A binder for this site on a staphostatin A domain-containing protein from Staphylococcus must satisfy two kinds of chemistry at once. A small, largely nonpolar patch of strands offers surface to bury, while the surrounding loops present polar side chains and backbone groups that need hydrogen-bond partners once water is displaced. The structures and binding effects described here are a computer model's presumably reasonable guesses, and none has been measured.

The target sequence is: MLMHNYNNINIVSDDSKYQEICWFHTLEGIWHPVEVETSPLNITFNKDITPNYVCTLINEDSRKIILSNVDNPNIIIEMILINSKKLVFNAISKEGLGTSPKITFTK

The starting binder is a nanobody with the sequence: EVQLVESGGGLVQPGGSLTLSCAASGFTVSGNFMAWYRQAPGKKRELVAFILSKEIIYYMDSVKGRFTISRDNAKNSVYLQMNSLRAEDTAVYYCAAKIRGRSGLSWGQGTLVTVSS

Backbone model:
């Protein structure tokens, strides 16, 4: 049974690309839901684990990140880093045309 | 007019099973976010499961392996199969939709599930 797990995100570990984006490291860690109870969101940049998501877009001004699942590119995650403690997350089906509600997380 | 009508709630013993149904009208469930939430008295509403597409399905950790969300596009309906029920699963269960082109969630009226010995 293939269940897509949006709660554990390990991103491509090429640190040189991300060193120039001052807020990017803030994404790492465990984020907890604010308004509705969901599973925590765990974001890692672990070089020893095969990444399951690749970053396809970073907008530095809005702090918006688009991730594509490495095994199924139809699975898209959008994240917006509001501040060092607040993250907005939603899932998008690229070909299914649907989007989840945005979910606010804190750490 | 958008409507979501839940059914299938009831009283069941621990370890039992129950199937919840959500009949949708006014939009198609195919291609839209469909979810089951639950709320017990005095607790925050929880996102139990959602289906965004056949490839994009979510379960909260405490229900993984016990609950299965599915949809039937021909019947324009969404289901929650609940197995190995526990006392902590007791709640009012709500069907919800995020419909393309609309802001916010559309909600059903809820169906009560009671798990008690």
């Amino acid at each position: 049974m293939l269940m897509h797990n949006y709660n554990n995100i390990n991103i491509v570990s090429d640190d040189s690309k991300y060193q120039e984006i001052c807020w990017f490291h803030t994404l790492e860690g465990i984020w907890h839901p604010v308004e509705v109870e969901t599973s925590p969101l765990n974001i890692t940049f672990n070089k020893d684990i095969t990444p399951n998501y690749v970053c396809t877009l970073i907008n530095e001004d809005s702090r918006k990140i688009i991730l594509s699942n490495v095994d199924n590119p139809n699975i898209i995650i959008e994240m917006i880093l509001i501040n060092s403690k607040k993250l907005v997350f939603n899932a998008i089906s690229k070909e299914g045309l649907g989007t989840s509600p945005k979910i606010t997380f804190t750490k | 007019e958008v409507q979501l009508v839940e059914s299938g709630g009831g009283l069941v013993q621990p370890g039992g099973s129950l199937t919840l149904s959500c009949a949708a009208s006014g939009f198609t469930v195919s291609g839209n976010f469909m979810a089951w939430y639950r709320q017990a008295p005095g607790k925050k509403r929880e996102l139990v499961a959602f289906i965004l597409s056949k490839e994009i399905i979510y379960y909260m950790d405490s229900v993984k392996g016990r609950f299965t969300i599915s949809r039937d596009n021909a019947k324009n309906s969404v289901y929650l199969q609940m197995n190995s029920l526990r006392a902590e699963d007791t709640a009012v269960y709500y069907c919800a939709a995020k419909i393309r082109g609309r802001s916010g969630l559309s909600w059903g009226q809820g169906t009560l599930v009671t798990v008690s010995s």

Residues are numbered sequentially along each chain, without an antibody numbering scheme. The nanobody's framework lies against the target loop spanning V34 to S39, its CDR2 covers the strand patch, and its CDR1 and CDR3 meet the loop around target P101. Each variant makes one mutation in the current lead, the best nanobody so far.

Changing L to I at position 52, in CDR2, is expected to enhance affinity greatly. Leucine touches target A91, I92, S93, G98 and T99, whereas isoleucine keeps only A91, G98 and T99. Nearby, however, binder F33 gains contact with target T99, and binder F50 with target Y6. Moving the branch closer to the backbone may let these neighbors settle more comfortably. This variant becomes the current lead.

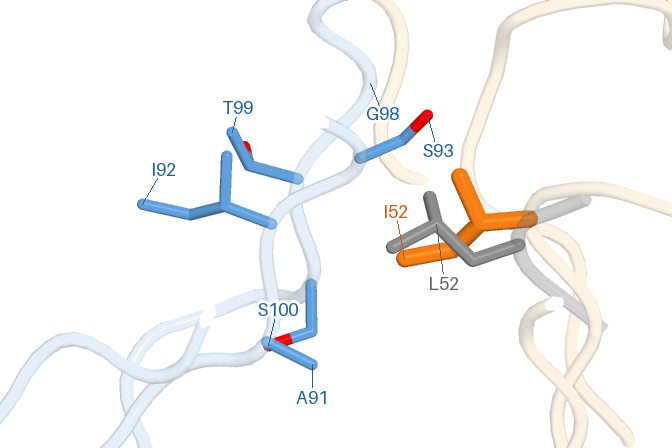
L to I at position 52, with the old side chain in gray, the new one in orange, and target residues including A91, S93 and T99 in blue. These views use one predicted model apiece and draw its polar contacts as dashes; the text follows the consensus of the predictions, so the two can differ.

With Y to R at position 58, in CDR2, predicted affinity decreases sharply. The tyrosine rests against target Y6 and forms hydrogen bonds to target T38 and the backbone of S39. The arginine variant cannot be placed reliably on the target, which suggests that a flexible, charged chain is a poor substitute for a rigid ring tipped with a hydroxyl.

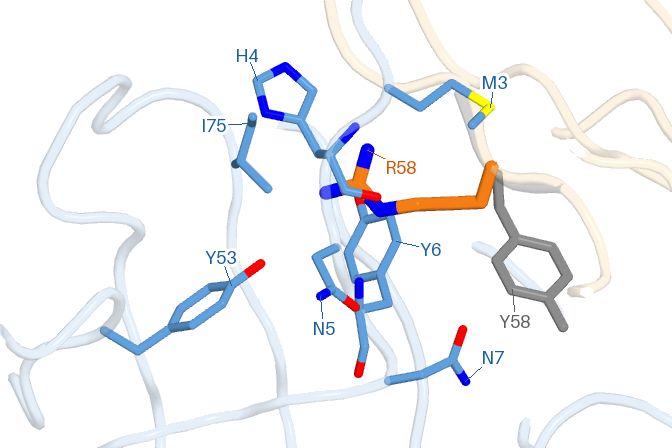
Y to R at position 58, laid onto the current lead's pose near target N5, Y6 and N7.

In CDR3, K to V at position 98 is predicted to destabilize the complex substantially. Lysine only grazes target T99, S100 and P101, and valine actually sits against P101, so the contacts do not explain the loss. The length or charge of lysine may matter in a way that direct contact does not reveal.

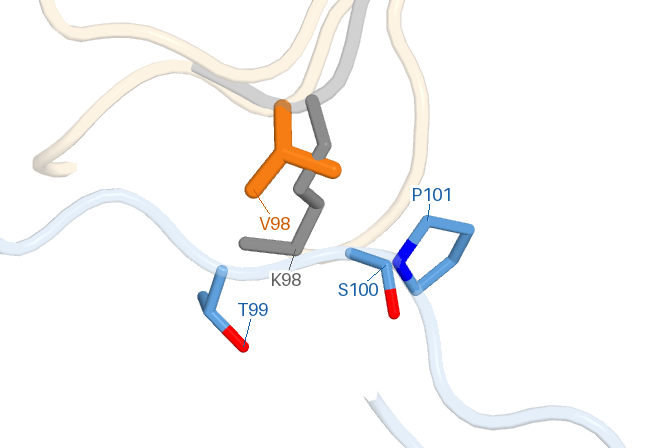
K to V at position 98, beside target T99, S100 and P101.

Mutating I to V at position 57, in CDR2, leaves predicted affinity essentially unchanged. Both side chains merely brush the target's N-terminal segment around H4 and Y6, so the missing methyl group probably contributes little. The current lead keeps its isoleucine.

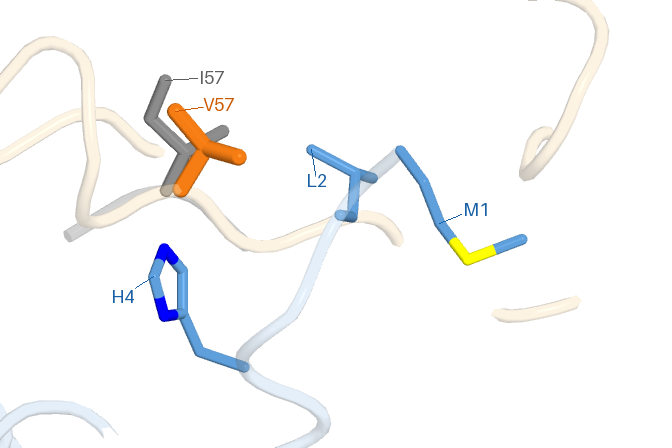
I to V at position 57, near target M1, L2 and H4.

For K to E at position 98, the predicted effect is strongly negative. Lysine lies at the edge of the target's T99 to P101 stretch, and with glutamate no dependable binding arrangement emerges. Charge reversal may contribute, but neutral valine also fares badly, so the loss of lysine itself is a plausible common cause.

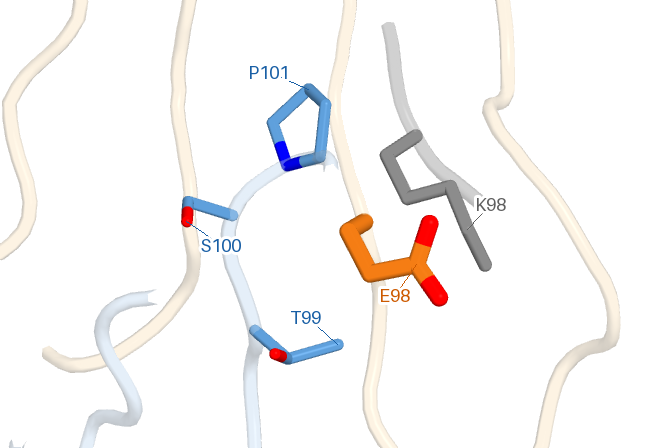
K to E at position 98, with target T99, S100 and P101.

Replacing I with tryptophan, I to W at position 56 in CDR2, is expected to reduce affinity severely. Isoleucine fits among target Y6, I75 and S93, while the tryptophan variant has no well-defined place on the target. The large indole ring probably needs more room than this spot offers.

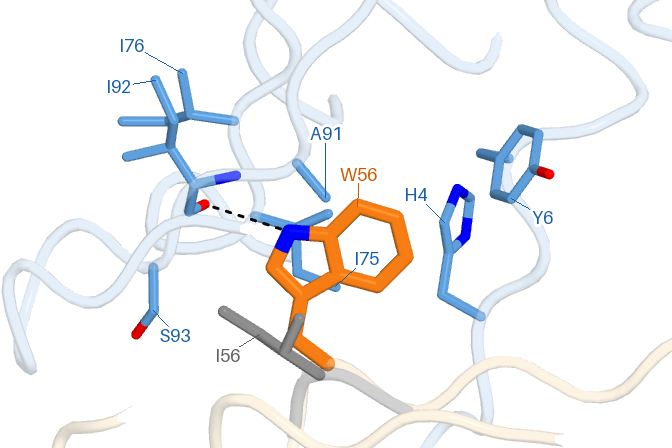
I to W at position 56, among target Y6, I75, A91 and S93.

With I to V at position 56, predicted affinity increases. Valine gives up target Y6 but retains I75 and S93. Target S93 also gains a contact with binder I52 and a hydrogen bond with binder S53, while binder E55 trades its hydrogen bond to target N72 for simple contact. A smaller side chain may allow CDR2 to seat more closely, consistent with the tryptophan result. The current lead now carries both I52 and V56.

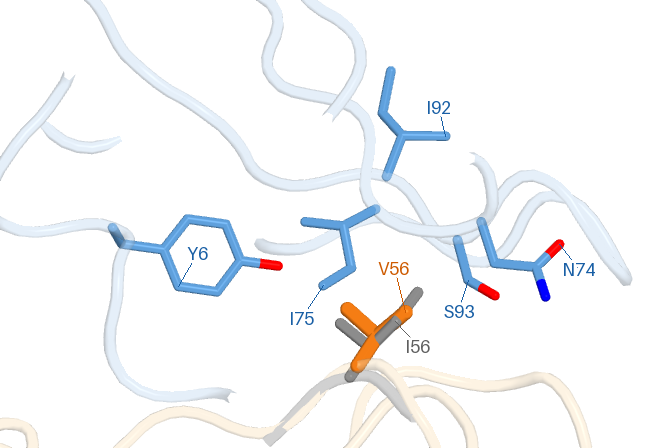
I to V at position 56, among target Y6, I75 and S93.

The mutation R to A at position 100, in CDR3, is predicted to destabilize the complex. Arginine lies along target L97 and G98 and forms a hydrogen bond to the backbone of G96. Alanine makes no lasting contact, presumably because it is too short to reach this loop.

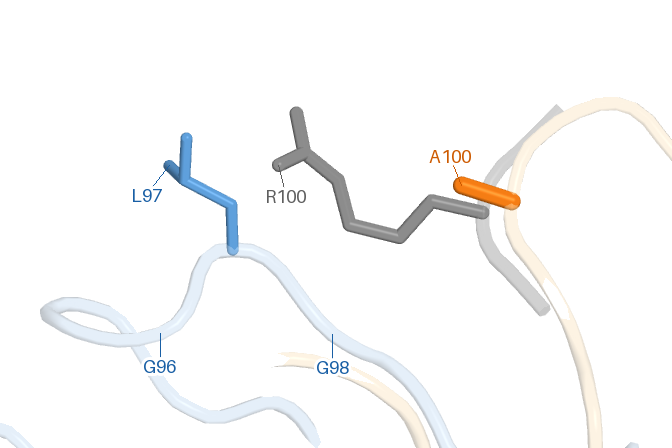
R to A at position 100, beside target G96, L97 and G98.

Predicted affinity holds about steady with L to T at position 105, also in CDR3. Leucine rests on target P101, which threonine only skims, and binder K98 picks up a contact with target S100. The leucine contact seems dispensable or readily offset, but the mutation is not carried forward.

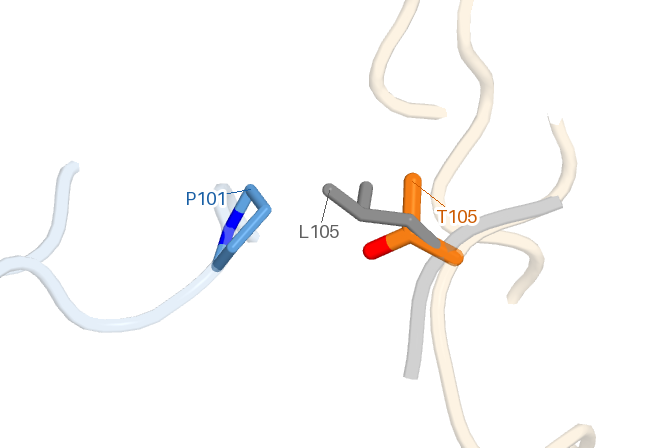
L to T at position 105, next to target P101.

In CDR2, S to Q at position 53 has a large negative predicted effect. Glutamine touches target S93 and G96 but loses serine's hydrogen bond to S93. Binder V56 also parts from target I75, and binder E55 from target N72. The longer chain may wedge CDR2 away from the surface.

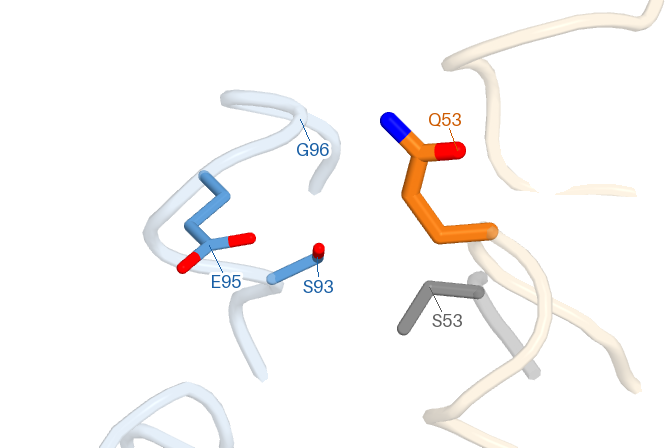
S to Q at position 53, near target S93, E95 and G96.

Changing F to S at position 33, in CDR1, is expected to reduce affinity. The phenyl ring covers target T99, S100 and P101, whereas serine offers a hydrogen bond to the T99 backbone. Although binder F50 gains contact with target S100 and P101, neither that nor the new bond appears to repay the lost ring, a shape well suited to lying against proline.

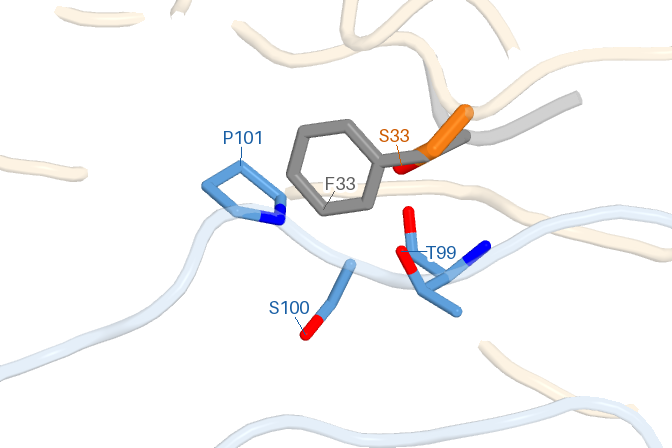
F to S at position 33, beside target T99, S100 and P101.

Predicted affinity decreases with Y to R at position 59, in CDR2. Tyrosine has only a glancing contact with target N7, and arginine forms a hydrogen bond through its own backbone to target N5. Elsewhere, the bonds from binder S53 to target S93 and from the binder L47 backbone to target T38 disappear, so the cost may be indirect.

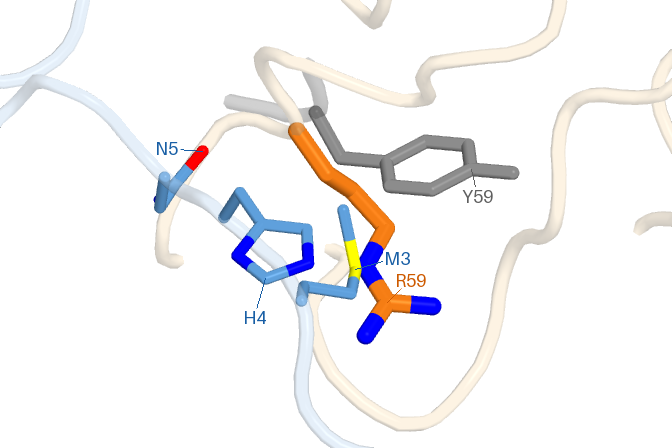
Y to R at position 59, near target M3, H4 and N5.

The mutation I to Y at position 52 is predicted to destabilize the complex greatly. Isoleucine nestles between target A91 and S93 on the strand and G98 and T99 in the loop. With tyrosine, the model finds no convincing fit. A space that distinguishes leucine from isoleucine is probably too confined for an aromatic ring.

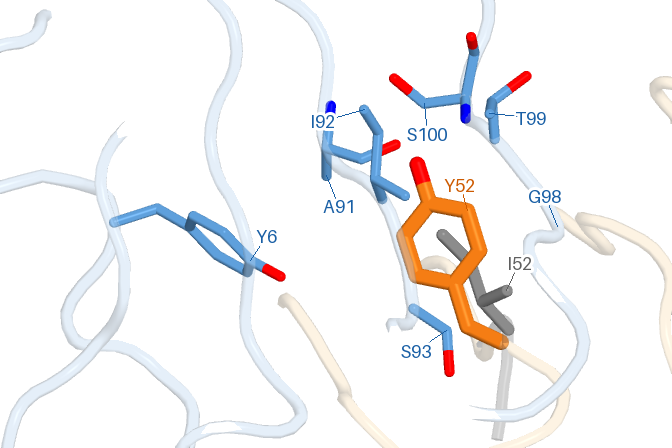
I to Y at position 52, laid onto the current lead's pose among target A91, S93, G98 and T99.

For Y to K at position 58, predicted affinity falls steeply. Tyrosine engages target Y6, T38 and S39, but the lysine variant's placement is too uncertain to assign contacts. As with arginine, the ability to donate hydrogen bonds seems insufficient without the ring.

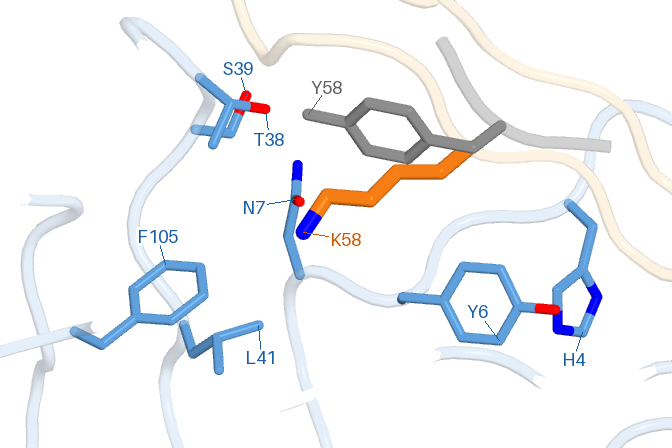
Y to K at position 58, with target Y6, T38 and S39.

Mutating K to Y at position 98 is expected to reduce affinity. In the current lead, lysine touches target P101. Tyrosine extends this to T99 and S100, yet binder L47 and Y58 lose their hydrogen bonds to target T38. Its reach may explain why the penalty is milder than for valine or glutamate, but more local contact does not guarantee a better interface.

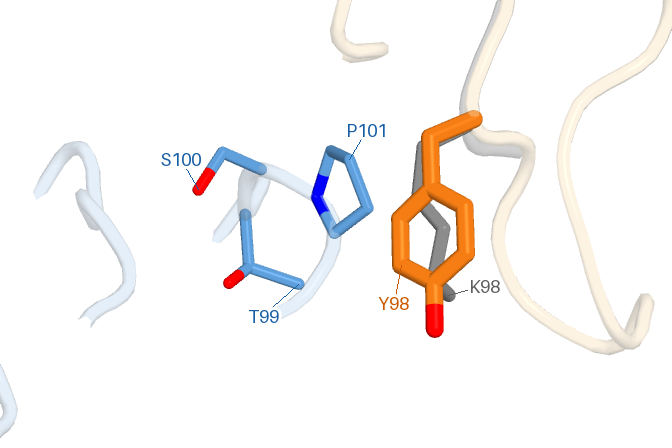
K to Y at position 98, alongside target T99, S100 and P101.

The predicted effect of I to L at position 57 is strongly negative. Both residues make only faint contact with target H4 and Y6, which cannot explain the result, although hydrogen bonds from binder L47 to target T38 and binder K64 to target N7 are lost. Since valine is tolerated, branching at the beta carbon may help hold this part of CDR2 in shape.

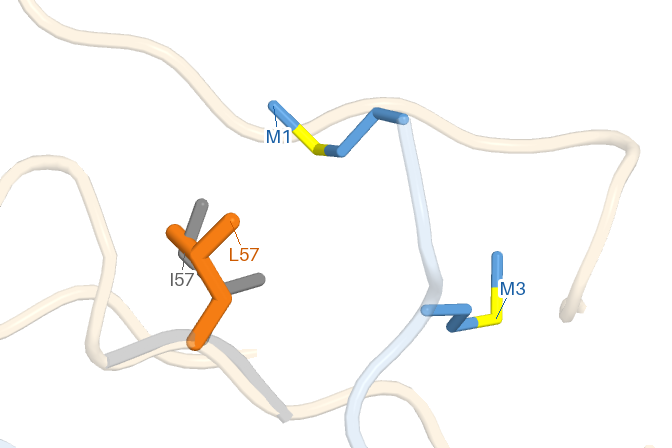
I to L at position 57, near target M1 and M3.

With Y to I at position 58, a large drop in affinity is expected. The tyrosine's links to target Y6, T38 and S39 give way to a complex with no trustworthy geometry. Isoleucine is hydrophobic, but it has neither a flat face nor a hydroxyl, so nonpolar character alone appears inadequate.

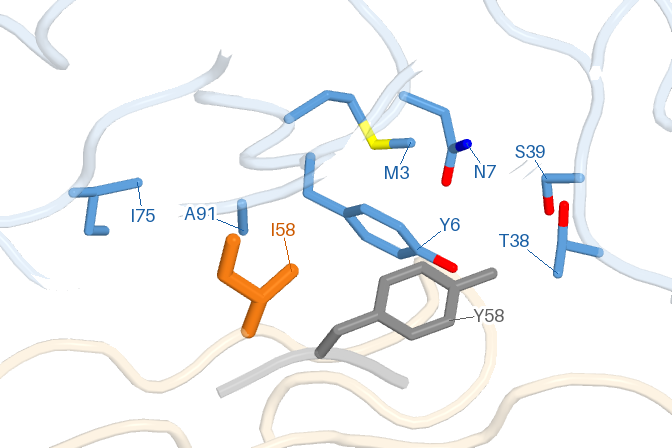
Y to I at position 58, among target Y6, T38, S39 and I75.

In CDR2, E to W at position 55 is predicted to destabilize the complex. Glutamate touches target N72 and forms a hydrogen bond to N74. Tryptophan lies against both asparagines and bonds to target E95 instead, while binder L47 and Y58 lose their bonds to target T38. Accommodating the bulky ring may shift the nanobody at the expense of more distant contacts.

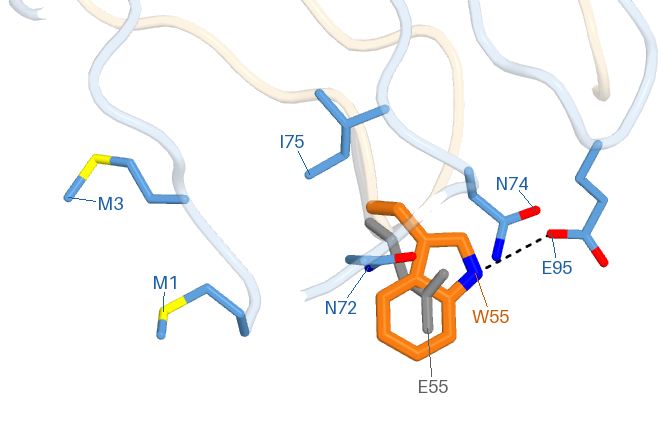
E to W at position 55, near target N72, N74 and E95.

Predicted affinity decreases greatly with Y to L at position 58. Leucine cannot reproduce tyrosine's hydrogen bonds to target T38 and S39 or offer a ring to target Y6, and its binding mode remains unresolved. Taken together, the charged and aliphatic replacements suggest that this position needs tyrosine's combination of shape and polarity.

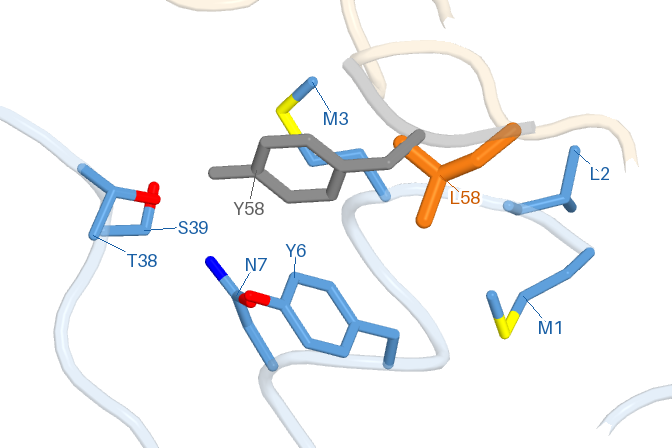
Y to L at position 58, beside target Y6, N7, T38 and S39.

The best design overall combines L to I at position 52 with I to V at position 56. Its interface is modelled with confidence, and its predicted affinity is far higher than that of the starting nanobody.

Its sequence is: EVQLVESGGGLVQPGGSLTLSCAASGFTVSGNFMAWYRQAPGKKRELVAFIISKEVIYYMDSVKGRFTISRDNAKNSVYLQMNSLRAEDTAVYYCAAKIRGRSGLSWGQGTLVTVSS

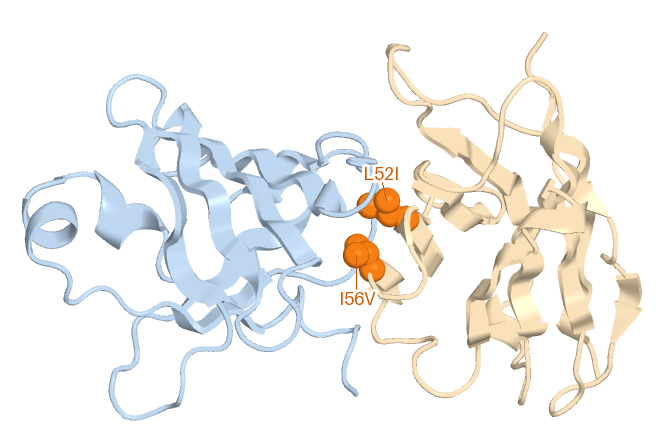
The whole final complex, with the target in pale blue, the binder in pale orange, and the changed side chains I52 and V56 as orange spheres.

For this target, the predictions favor a compact, closely fitted CDR2. Binder I52 and V56 supply modest, beta-branched hydrophobic side chains for the patch formed by target I75, A91 and S93, and a small serine at 53 bonds to target S93. Tyrosine at binder position 58 bridges target Y6, T38 and S39, and is strongly preferred to every replacement tried. Binder position 57 accepts isoleucine or valine, while glutamate at 55 and tyrosine at 59 are best retained.

Around this core, the predictions favor an aromatic ring at binder position 33, lysine at 98 and arginine at 100 to engage the target loop from G96 to P101, with more freedom at binder position 105. The backbones of framework residues R45 and L47 also bond to the backbone of target E37, although no variant tests their contribution. The changes to avoid are added bulk at binder positions 52, 53, 55 and 56, leucine at 57, charged or aliphatic replacements at 58, and short side chains at 33, 98 and 100.